The target is the circadian clock protein KaiB from Betaproteobacteria: MGEHGKFKYRFLLYVTGRTPRSLRACANLRHICEQYLGGEGIAYELSLIDILEHPELAETAHILATPAMIRTAPPPVCRIIGDLSDAAKVLAALGILDSDLPSGPSHKENMP

The starting design is a minibinder of 74 residues: PLSRREKLLLRIILYDVFMDFVEENKEKIDKLSFEELYEIYKKLVRKLHPNIKGLTDEIIKKGFKKLYEAYKAQ

Structure prediction before any mutation:
């Protein structure tokens, strides 16, 4: 059981196997989180979901295309489709524009 | 017959591969025929997903046609 409220940002990344697009999306999201959250001491959790292994999770989350990132915290929920290669676009869509966020380094990566 | 979940999975696979296909073949898309492009796409699908059940040539071609038509309309 994870600790409630420990992570300020939580991300689910849905991918389709170990294809080049899947690998790029994973690497890109990790880089964004490391550079703009981890580097600022902001706690985040990143979970990778391979829909070939967990097709029921794609259905439950209404995933229609991969790679798909869903930020489940903070509200509101944010969804981005694609390999997340344009970091500026991803950051703008996520609202990560303020460098004065409180410190509290914590990092967790999940593979369900 | 394929379940609803299996159909969803195949649709997602075909879309994901199509995006790789577009990136890899940007210079060819406007030069090659539909059938030539379909053969390239089919090979990529089989390379990336060799063991996906129910992914018949008919399903791949139908999916490719829909995705290609949507791409050209953009």
């Amino acid at each position: 059981m994870g600790e409630h409220g420990k992570f300020k940002y939580r991300f689910l990344l849905y991918v389709t196997g170990r294809t080049p697009r899947s690998l790029r999306a994973c690497a890109n999201l990790r880089h964004i989180c490391e550079q703009y959250l981890g580097g600022e001491g902001i706690a985040y959790e990143l979970s990778l979901i391979d829909i070939l292994e967990h097709p029921e999770l794609a259905e439950t989350a209404h995933i229609l295309a991969t790679p798909a990132m869903i930020r489940t915290a903070p509200p509101p929920v944010c969804r981005i489709i694609g390999d997340l290669s344009d970091a500026a676009k991803v950051l703008a869509a996520l609202g990560i524009l303020d460098s004065d966020l409180p410190s509290g380094p914590s990092h967790k990566e999940n593979m369900p | 017959p394929l379940s609803r979940r299996e159909k969803l999975l195949l649709r997602i696979i075909l879309y994901d591969v199509f995006m790789d296909f577009v990136e890899e073949n940007k210079e060819k898309i406007d030069k090659l025929s539909f059938e030539e492009l379909y053969e390239i796409y089919k090979k990529l699908v089989r390379k990336l997903h060799p063991n996906i059940k129910g992914l018949t040539d008919e399903i791949i071609k139908k999916g490719f046609k829909k995705l290609y038509e949507a791409y050209k309309a953009q």

The site on KaiB includes two helical stretches, one carrying Pro20, Arg21 and Arg24, the other Pro55, Glu56 and Glu59. Loops contribute Thr16, Thr19, Ile51, Leu52 and the run from Ile63 to Pro67. The binder lays its first helix across this surface, with the end of its second helix and the following loop alongside. All structures and binding effects described here are predicted by a model, and none is an experimental measurement. Each trial mutates the binder, starting from the best design so far, and is compared with that design.

What happens when arginine 11 is changed to isoleucine? The variant is predicted to bind more weakly. Arg11, on the first helix, only grazes KaiB's Leu64, and isoleucine makes no lasting contact with the target. So small a difference in contacts does not explain the result. Arg11 stays.

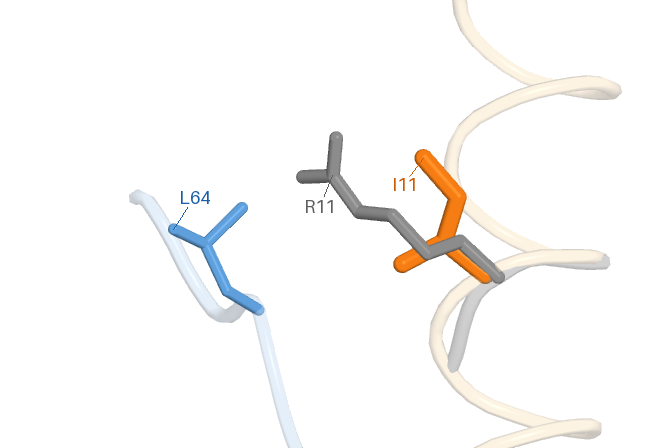
Arginine 11 to isoleucine beside KaiB's Leu64, with the old side chain gray, the new one orange and target residues blue. Each close-up shows one of several predicted models, with close polar atoms joined by dashes; a bond that most other predictions lack is treated as absent in the text.

How does the design fare with arginine 5 to threonine, leucine 9 to phenylalanine, arginine 11 to leucine and aspartate 16 to glutamine? By the model it is far less likely to bind, and it cannot be placed reliably on the target. All four positions lie on the first helix. The set removes two salt bridges, from Arg5 to KaiB's Glu59 and from Asp16 to KaiB's Arg21, and enlarges the side chain facing the target's Ile51 and Leu52. Any of these could contribute.

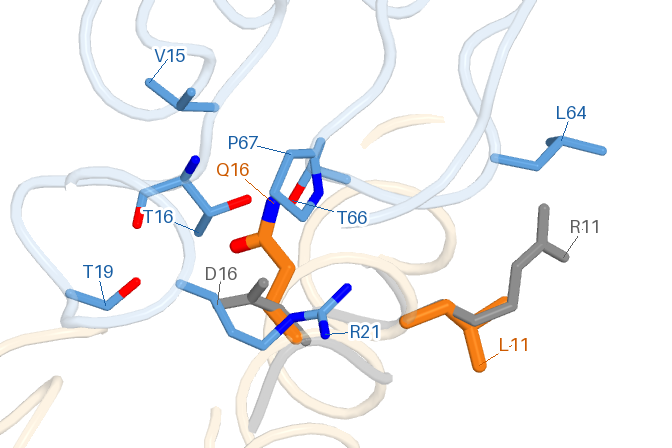
Aspartate 16 to glutamine and arginine 11 to leucine, overlaid on the earlier pose near KaiB's Thr19, Arg21 and Leu64.

What about tyrosine 15 to tryptophan, methionine 19 to serine, glutamate 23 to glutamine and histidine 49 to tryptophan? Predicted binding is much weaker, and the binder's position becomes uncertain. Before the change, Tyr15 rests on KaiB's Ala65, Met19 lies against its Arg21, and Glu23 pairs with its Arg24, while His49 in the loop sits at the fringe. Added bulk, lost packing and lost charge cannot be told apart here.

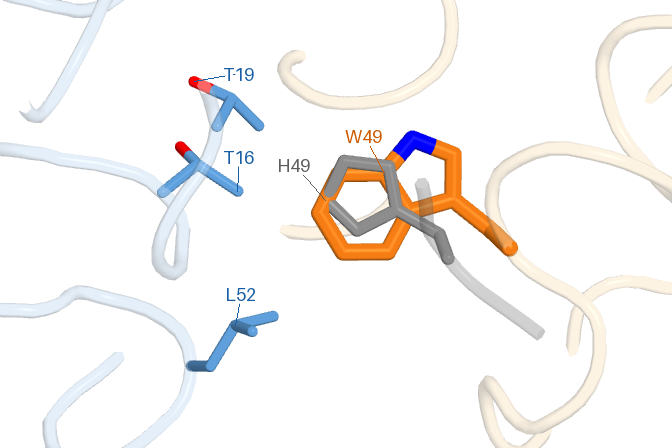
Histidine 49 to tryptophan, with KaiB's Thr16, Thr19 and Leu52.

What does isoleucine 52 to aspartate do? Predicted binding is essentially unchanged. This loop residue only brushes KaiB's Leu52, and aspartate keeps no regular contact, although the binder's Asp20 now meets the target's Pro20. The position seems peripheral enough to tolerate a charge. With nothing gained, Ile52 stays.

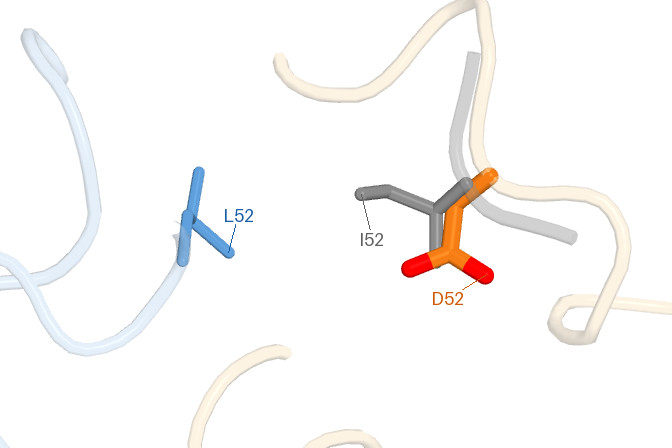
Isoleucine 52 to aspartate beside KaiB's Leu52.

What follows from leucine 8 to glutamate with aspartate 16 to isoleucine? The pair is predicted to destabilize the complex severely, leaving no dependable binding arrangement. Leu8 lies against KaiB's Glu59, so glutamate there would bring like charges together. Isoleucine can supply neither Asp16's hydrogen bond to the target's Thr19 nor its salt bridge to Arg21. Both are plausible causes.

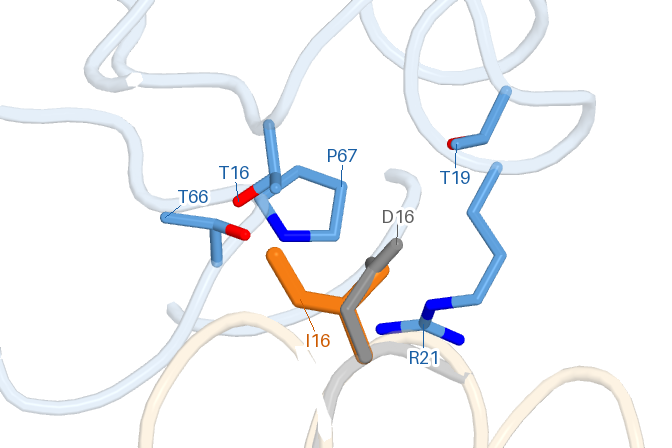
Aspartate 16 to isoleucine, overlaid on the earlier pose near KaiB's Thr19, Arg21 and Thr66.

How do isoleucine 12 to valine and glutamate 23 to methionine compare? This variant is less likely to bind, by the model. Ile12, in the middle of the first helix, nestles among KaiB's Ile51, Ile63, Leu64, Ala65 and Thr66. Valine, one carbon smaller, no longer reaches Ile63. Methionine gives up the salt bridge to the target's Arg24 and hardly touches it. Either loss could account for the decline.

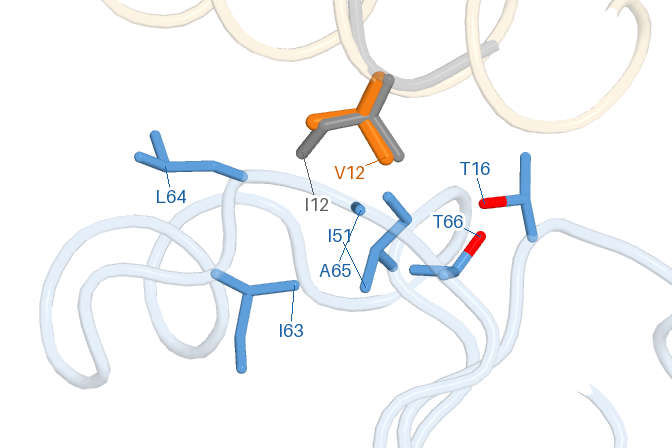
Isoleucine 12 to valine among KaiB's Ile51, Ile63, Leu64, Ala65 and Thr66.

What comes of arginine 4 to methionine, leucine 9 to glutamine, arginine 11 to histidine and methionine 19 to phenylalanine? The model finds binding far less likely and settles on no clear complex. These first-helix mutations remove Arg4's salt bridge to KaiB's Glu59, put a polar amide where leucine met the target's greasy Ile51 and Leu52, and replace a flexible chain beside its Arg21 with a rigid ring. No single one can be blamed.

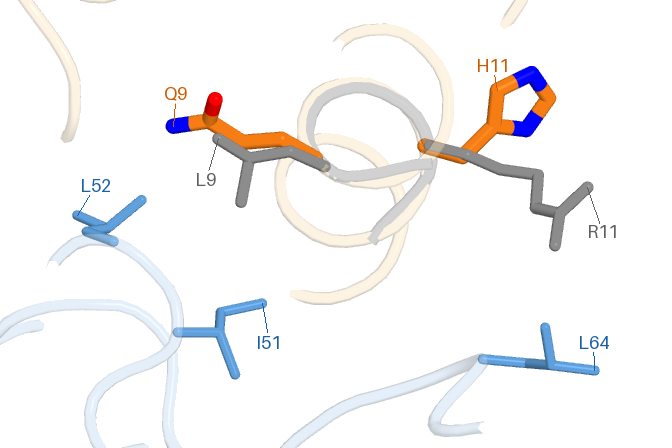
Arginine 11 to histidine and leucine 9 to glutamine, overlaid on the earlier pose near KaiB's Ile51, Leu52 and Leu64.

What happens with leucine 48 to tyrosine? The mutation is predicted to stabilize the complex. From the end of the second helix, leucine touches KaiB's Thr19, whereas tyrosine covers both Thr19 and Pro20. Aromatic rings often stack well against proline, and the wider contact probably explains the gain. Tyr48 is carried forward.

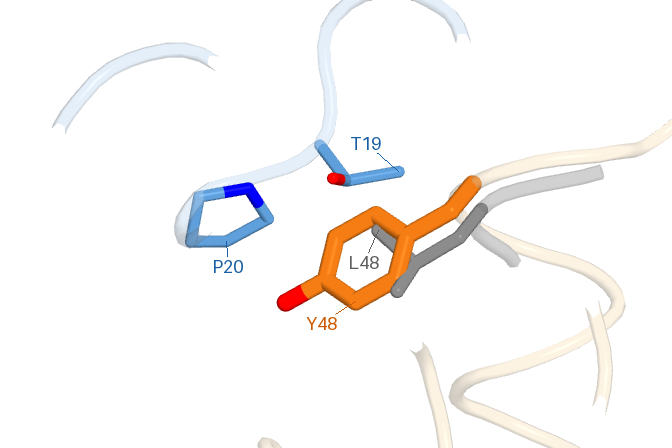
Leucine 48 to tyrosine, with KaiB's Thr19 and Pro20.

What is the effect of isoleucine 12 to leucine with aspartate 16 to leucine? The variant is predicted to bind much more weakly, and its placement is unreliable. Leucine has isoleucine's size but branches differently, which may matter in the hollow by KaiB's Ile51 and Leu64. At position 16 it puts a hydrocarbon where a carboxylate engaged the target's Thr19 and Arg21. The two effects are not separated.

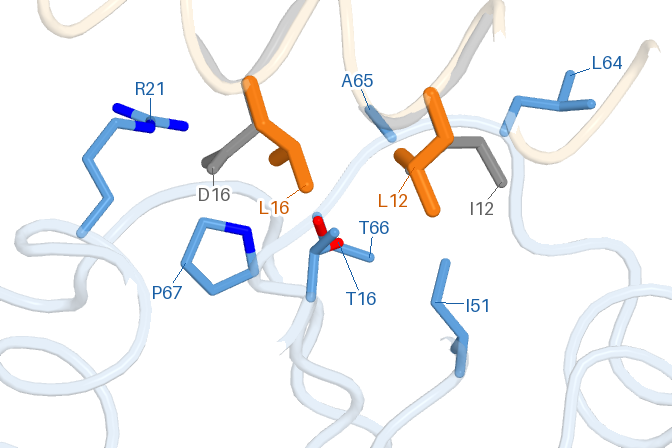
Isoleucine 12 and aspartate 16 each to leucine, overlaid on the earlier pose near KaiB's Arg21, Ile51 and Leu64.

How does the binder respond to tyrosine 15 to tryptophan with aspartate 16 to asparagine? It is far less likely to bind, by the model. Tryptophan still rests on KaiB's Ala65. Asparagine, shaped like aspartate but neutral, forms a hydrogen bond to the target's Thr66 and loses the links to Thr19 and Arg21. The contacts point toward the missing charge, although tryptophan may share the cost.

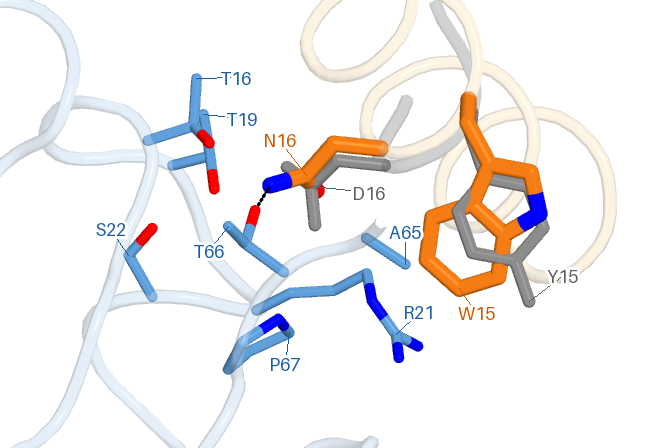
Aspartate 16 to asparagine and tyrosine 15 to tryptophan, near KaiB's Thr19, Arg21, Ala65 and Thr66.

What about leucine 8 to phenylalanine with glutamate 23 to alanine? Weaker binding is predicted. The ring retains contact with KaiB's Glu59 and adds Ala58. Alanine is too short to reach the target, so it loses the salt bridge to Arg24 while escaping the nearby negative charge of KaiB's Asp83. The lost bridge may outweigh those benefits, or the ring may fit poorly.

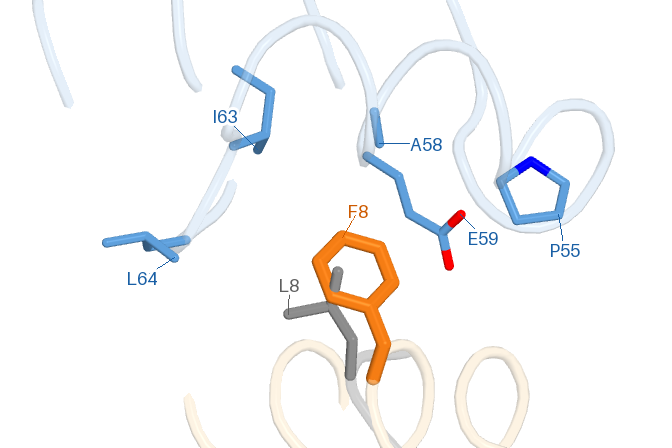
Leucine 8 to phenylalanine near KaiB's Ala58 and Glu59.

What does aspartate 16 to histidine do alone? It is predicted to destabilize the complex greatly. Histidine lies against KaiB's Thr16, Thr19, Thr66 and Pro67, with hydrogen bonds to Thr19 and to both the side chain and backbone of Thr66. However, it no longer engages the target's Arg21, which pairs with the binder's Glu23 instead, and the binder's Leu9 leaves KaiB's Leu52. Extra contacts apparently cannot replace a negative charge at this spot.

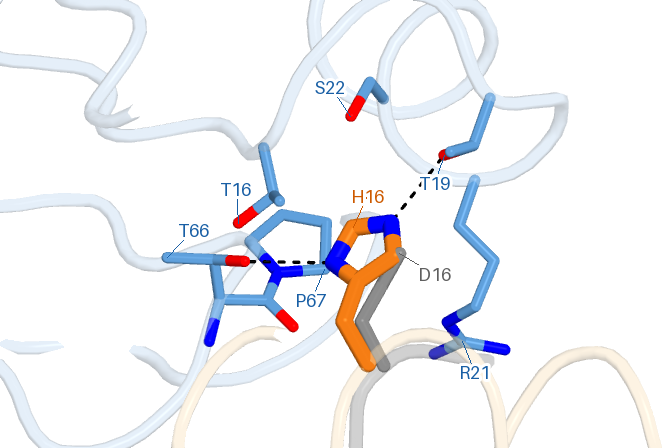
Aspartate 16 to histidine among KaiB's Thr16, Thr19, Arg21, Thr66 and Pro67.

What results from arginine 5 to methionine, isoleucine 12 to alanine, isoleucine 13 to valine and histidine 49 to arginine? Binding becomes much less likely by the model, which yields no trustworthy docked structure. The set removes Arg5's salt bridge to KaiB's Glu59, shrinks two side chains covering the target's Ile51, Leu52 and neighbors, and adds a charge in the binder's loop. Poorer hydrophobic packing is one reasonable but unproven explanation.

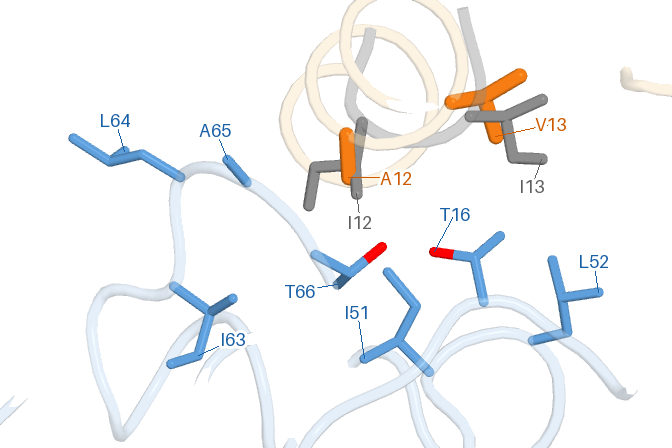
Isoleucine 12 to alanine and isoleucine 13 to valine, near KaiB's Ile51, Leu52, Ile63 and Leu64.

How does the design fare with leucine 9 to isoleucine, tyrosine 15 to phenylalanine, aspartate 16 to glutamate and aspartate 20 to glycine? It is predicted to bind more tightly. Ile9 retains KaiB's Ile51 and trades Leu52 for Pro55, while Phe15 still rests on Ala65. The longer Glu16 preserves the hydrogen bond to the target's Thr19 and the salt bridge to Arg21, and now also lies against Thr19. Gly20 gives up most of aspartate's contact with KaiB's Pro20 and Arg21, while the binder's Glu23 gains packing and a salt bridge with Arg21. Better enclosure of that arginine may help, but the credit belongs to the set. All four mutations are carried forward.

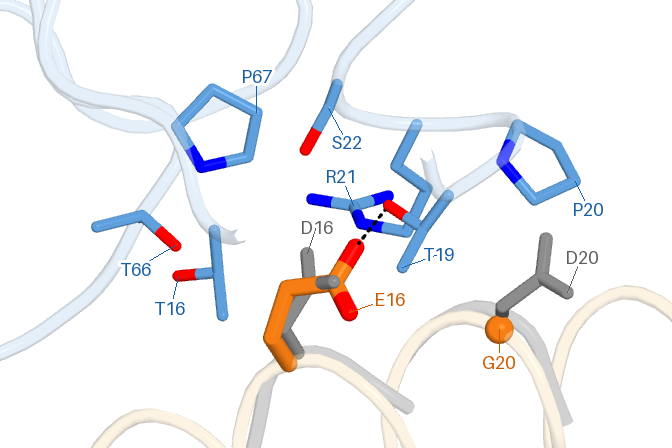
Aspartate 16 to glutamate and aspartate 20 to glycine, near KaiB's Thr19, Pro20 and Arg21.

What follows from phenylalanine 15 to lysine with histidine 49 to phenylalanine? Together they make the design more likely to bind, by the model. Lysine maintains contact with KaiB's Ala65, so a ring seems unnecessary there, though the binder's Ile12 loses touch with that alanine. In the loop, phenylalanine sits against the target's Thr16, Thr19 and Leu52, which histidine only skimmed. A nonpolar ring plausibly suits their methyl groups, but neither mutation is tested alone. Both are kept.

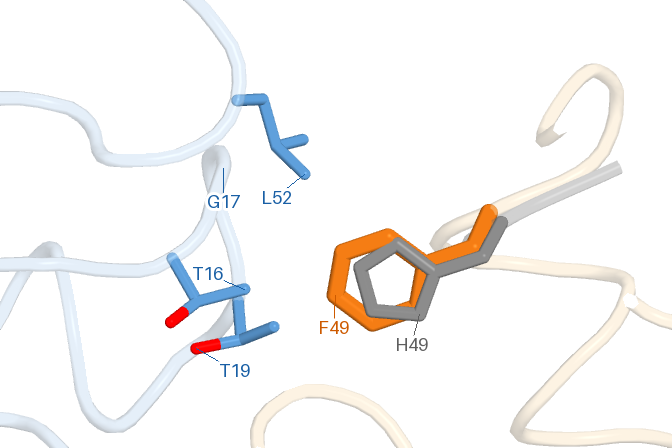
Histidine 49 to phenylalanine, with KaiB's Thr16, Thr19 and Leu52.

What happens when glutamate 16 is changed to alanine? Predicted binding is far weaker, with no well-defined complex. In the best design so far, Glu16 forms hydrogen bonds to KaiB's Thr19 and Thr66 and a salt bridge to Arg21. A methyl group can make none of these. As the only mutation, it strongly suggests that this side chain anchors the interface.

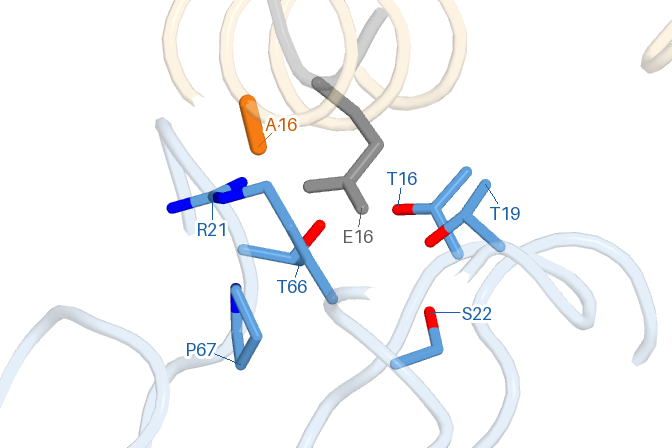
Glutamate 16 to alanine, overlaid on the earlier pose near KaiB's Thr19, Arg21 and Thr66.

What about arginine 5 to isoleucine with glutamate 16 to histidine? A large destabilization is predicted, and the model cannot say where the binder sits. Arg5 lies along KaiB's Pro55 and Glu56 and pairs with Glu59, a pairing isoleucine cannot make. Histidine again removes the charge facing the target's Arg21. Given its earlier result, histidine may be enough to explain this one.

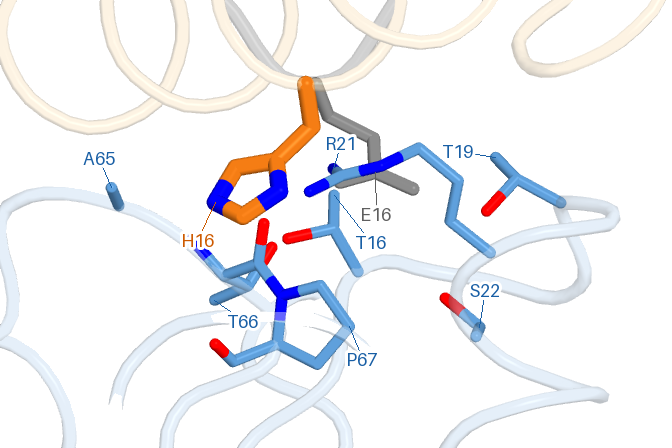
Glutamate 16 to histidine, overlaid on the earlier pose near KaiB's Thr19, Arg21 and Thr66.

What comes of isoleucine 9 to phenylalanine, methionine 19 to leucine, glycine 20 to asparagine and tyrosine 48 to aspartate? The variant is predicted to bind far more weakly. Phe9 adds KaiB's Leu52, Leu19 stays against Arg21, and Asn20 touches Pro20 and Arg21, forming a hydrogen bond to the arginine's backbone. The binder's Glu16 also reaches the target's Thr16. However, Asp48 leaves KaiB's Pro20 and scarcely meets Thr19. The binder's Arg5, Ile12 and Glu23 also lose packing against the target's Pro55, Ile63 and Arg21, respectively. Removal of the tyrosine ring and these wider shifts may both contribute.

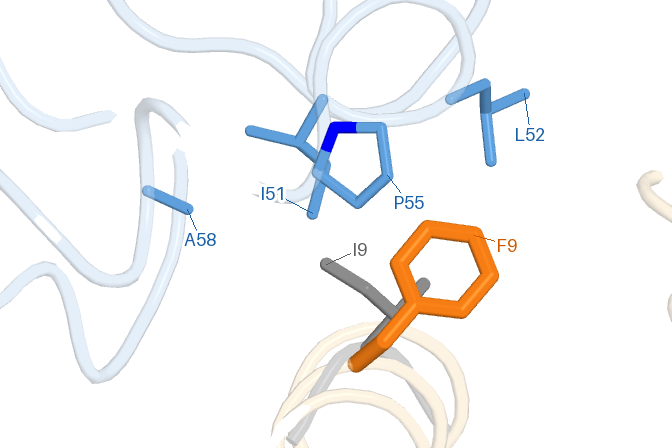
Isoleucine 9 to phenylalanine, with KaiB's Ile51, Leu52, Pro55 and Ala58.

How do isoleucine 9 to leucine and tyrosine 48 to serine compare? By the model, the variant is less likely to bind. Leucine retains KaiB's Ile51 but loses Pro55. Serine falls short of the target's Thr19 and Pro20, and the binder's Glu23 no longer lies against Arg21. This fits the value of a large ring at position 48, though Leu9 may play a part.

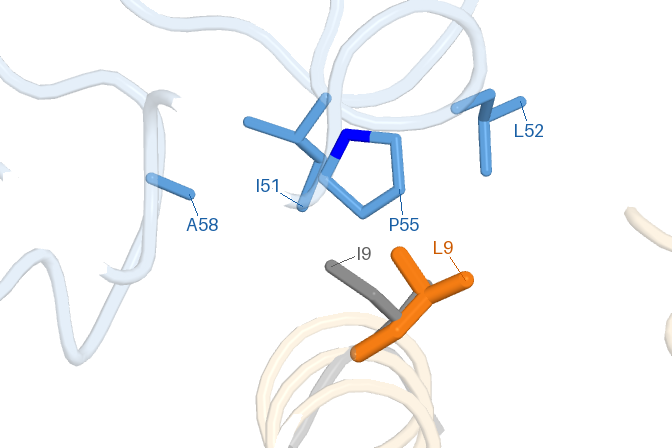
Isoleucine 9 to leucine, with KaiB's Ile51, Leu52, Pro55 and Ala58.

The best design overall carries Ile9, Lys15, Glu16, Gly20, Tyr48 and Phe49. It is predicted to bind far more tightly than the starting design, and the model is confident of its interface.

Its sequence is: PLSRREKLILRIILKEVFMGFVEENKEKIDKLSFEELYEIYKKLVRKYFPNIKGLTDEIIKKGFKKLYEAYKAQ

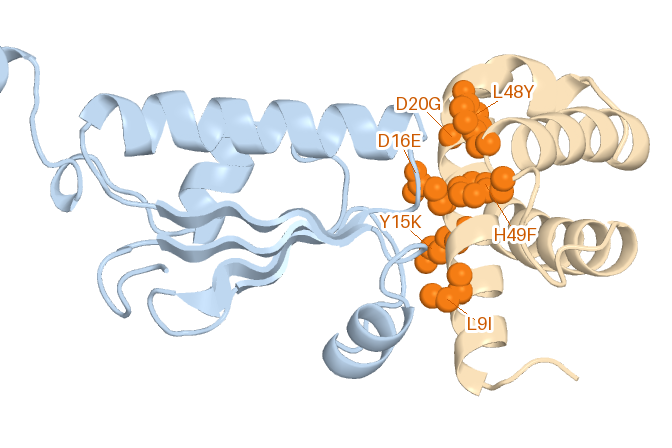
The final complex, with KaiB pale blue, the binder pale orange and side chains that differ from the start as orange spheres.

Against this site, the predictions most clearly favor an acidic residue at binder position 16, paired with KaiB's Arg21 and hydrogen bonded to Thr19. Every variant without that charge fares much worse in the model, even one rich in new hydrogen bonds. They also favor tyrosine at position 48, covering the target's Thr19 and Pro20.

The remaining preferences rest on combined mutations and are less certain. The favored binder has aliphatic side chains at positions 9, 12 and 13 over KaiB's Ile51, Leu52 and Ile63, with isoleucine at 12, and phenylalanine at 49 against the target's Thr16, Thr19 and Leu52. Complementary charges flank this center, with the binder's Arg5 facing KaiB's Glu59 and its Glu23 facing Arg21 and Arg24. Positions 15 and 52 appear more forgiving. The predictions argue against neutralizing position 16, shrinking positions 12 or 48, giving up the flanking salt bridges, or assuming that more contacts mean a better binder.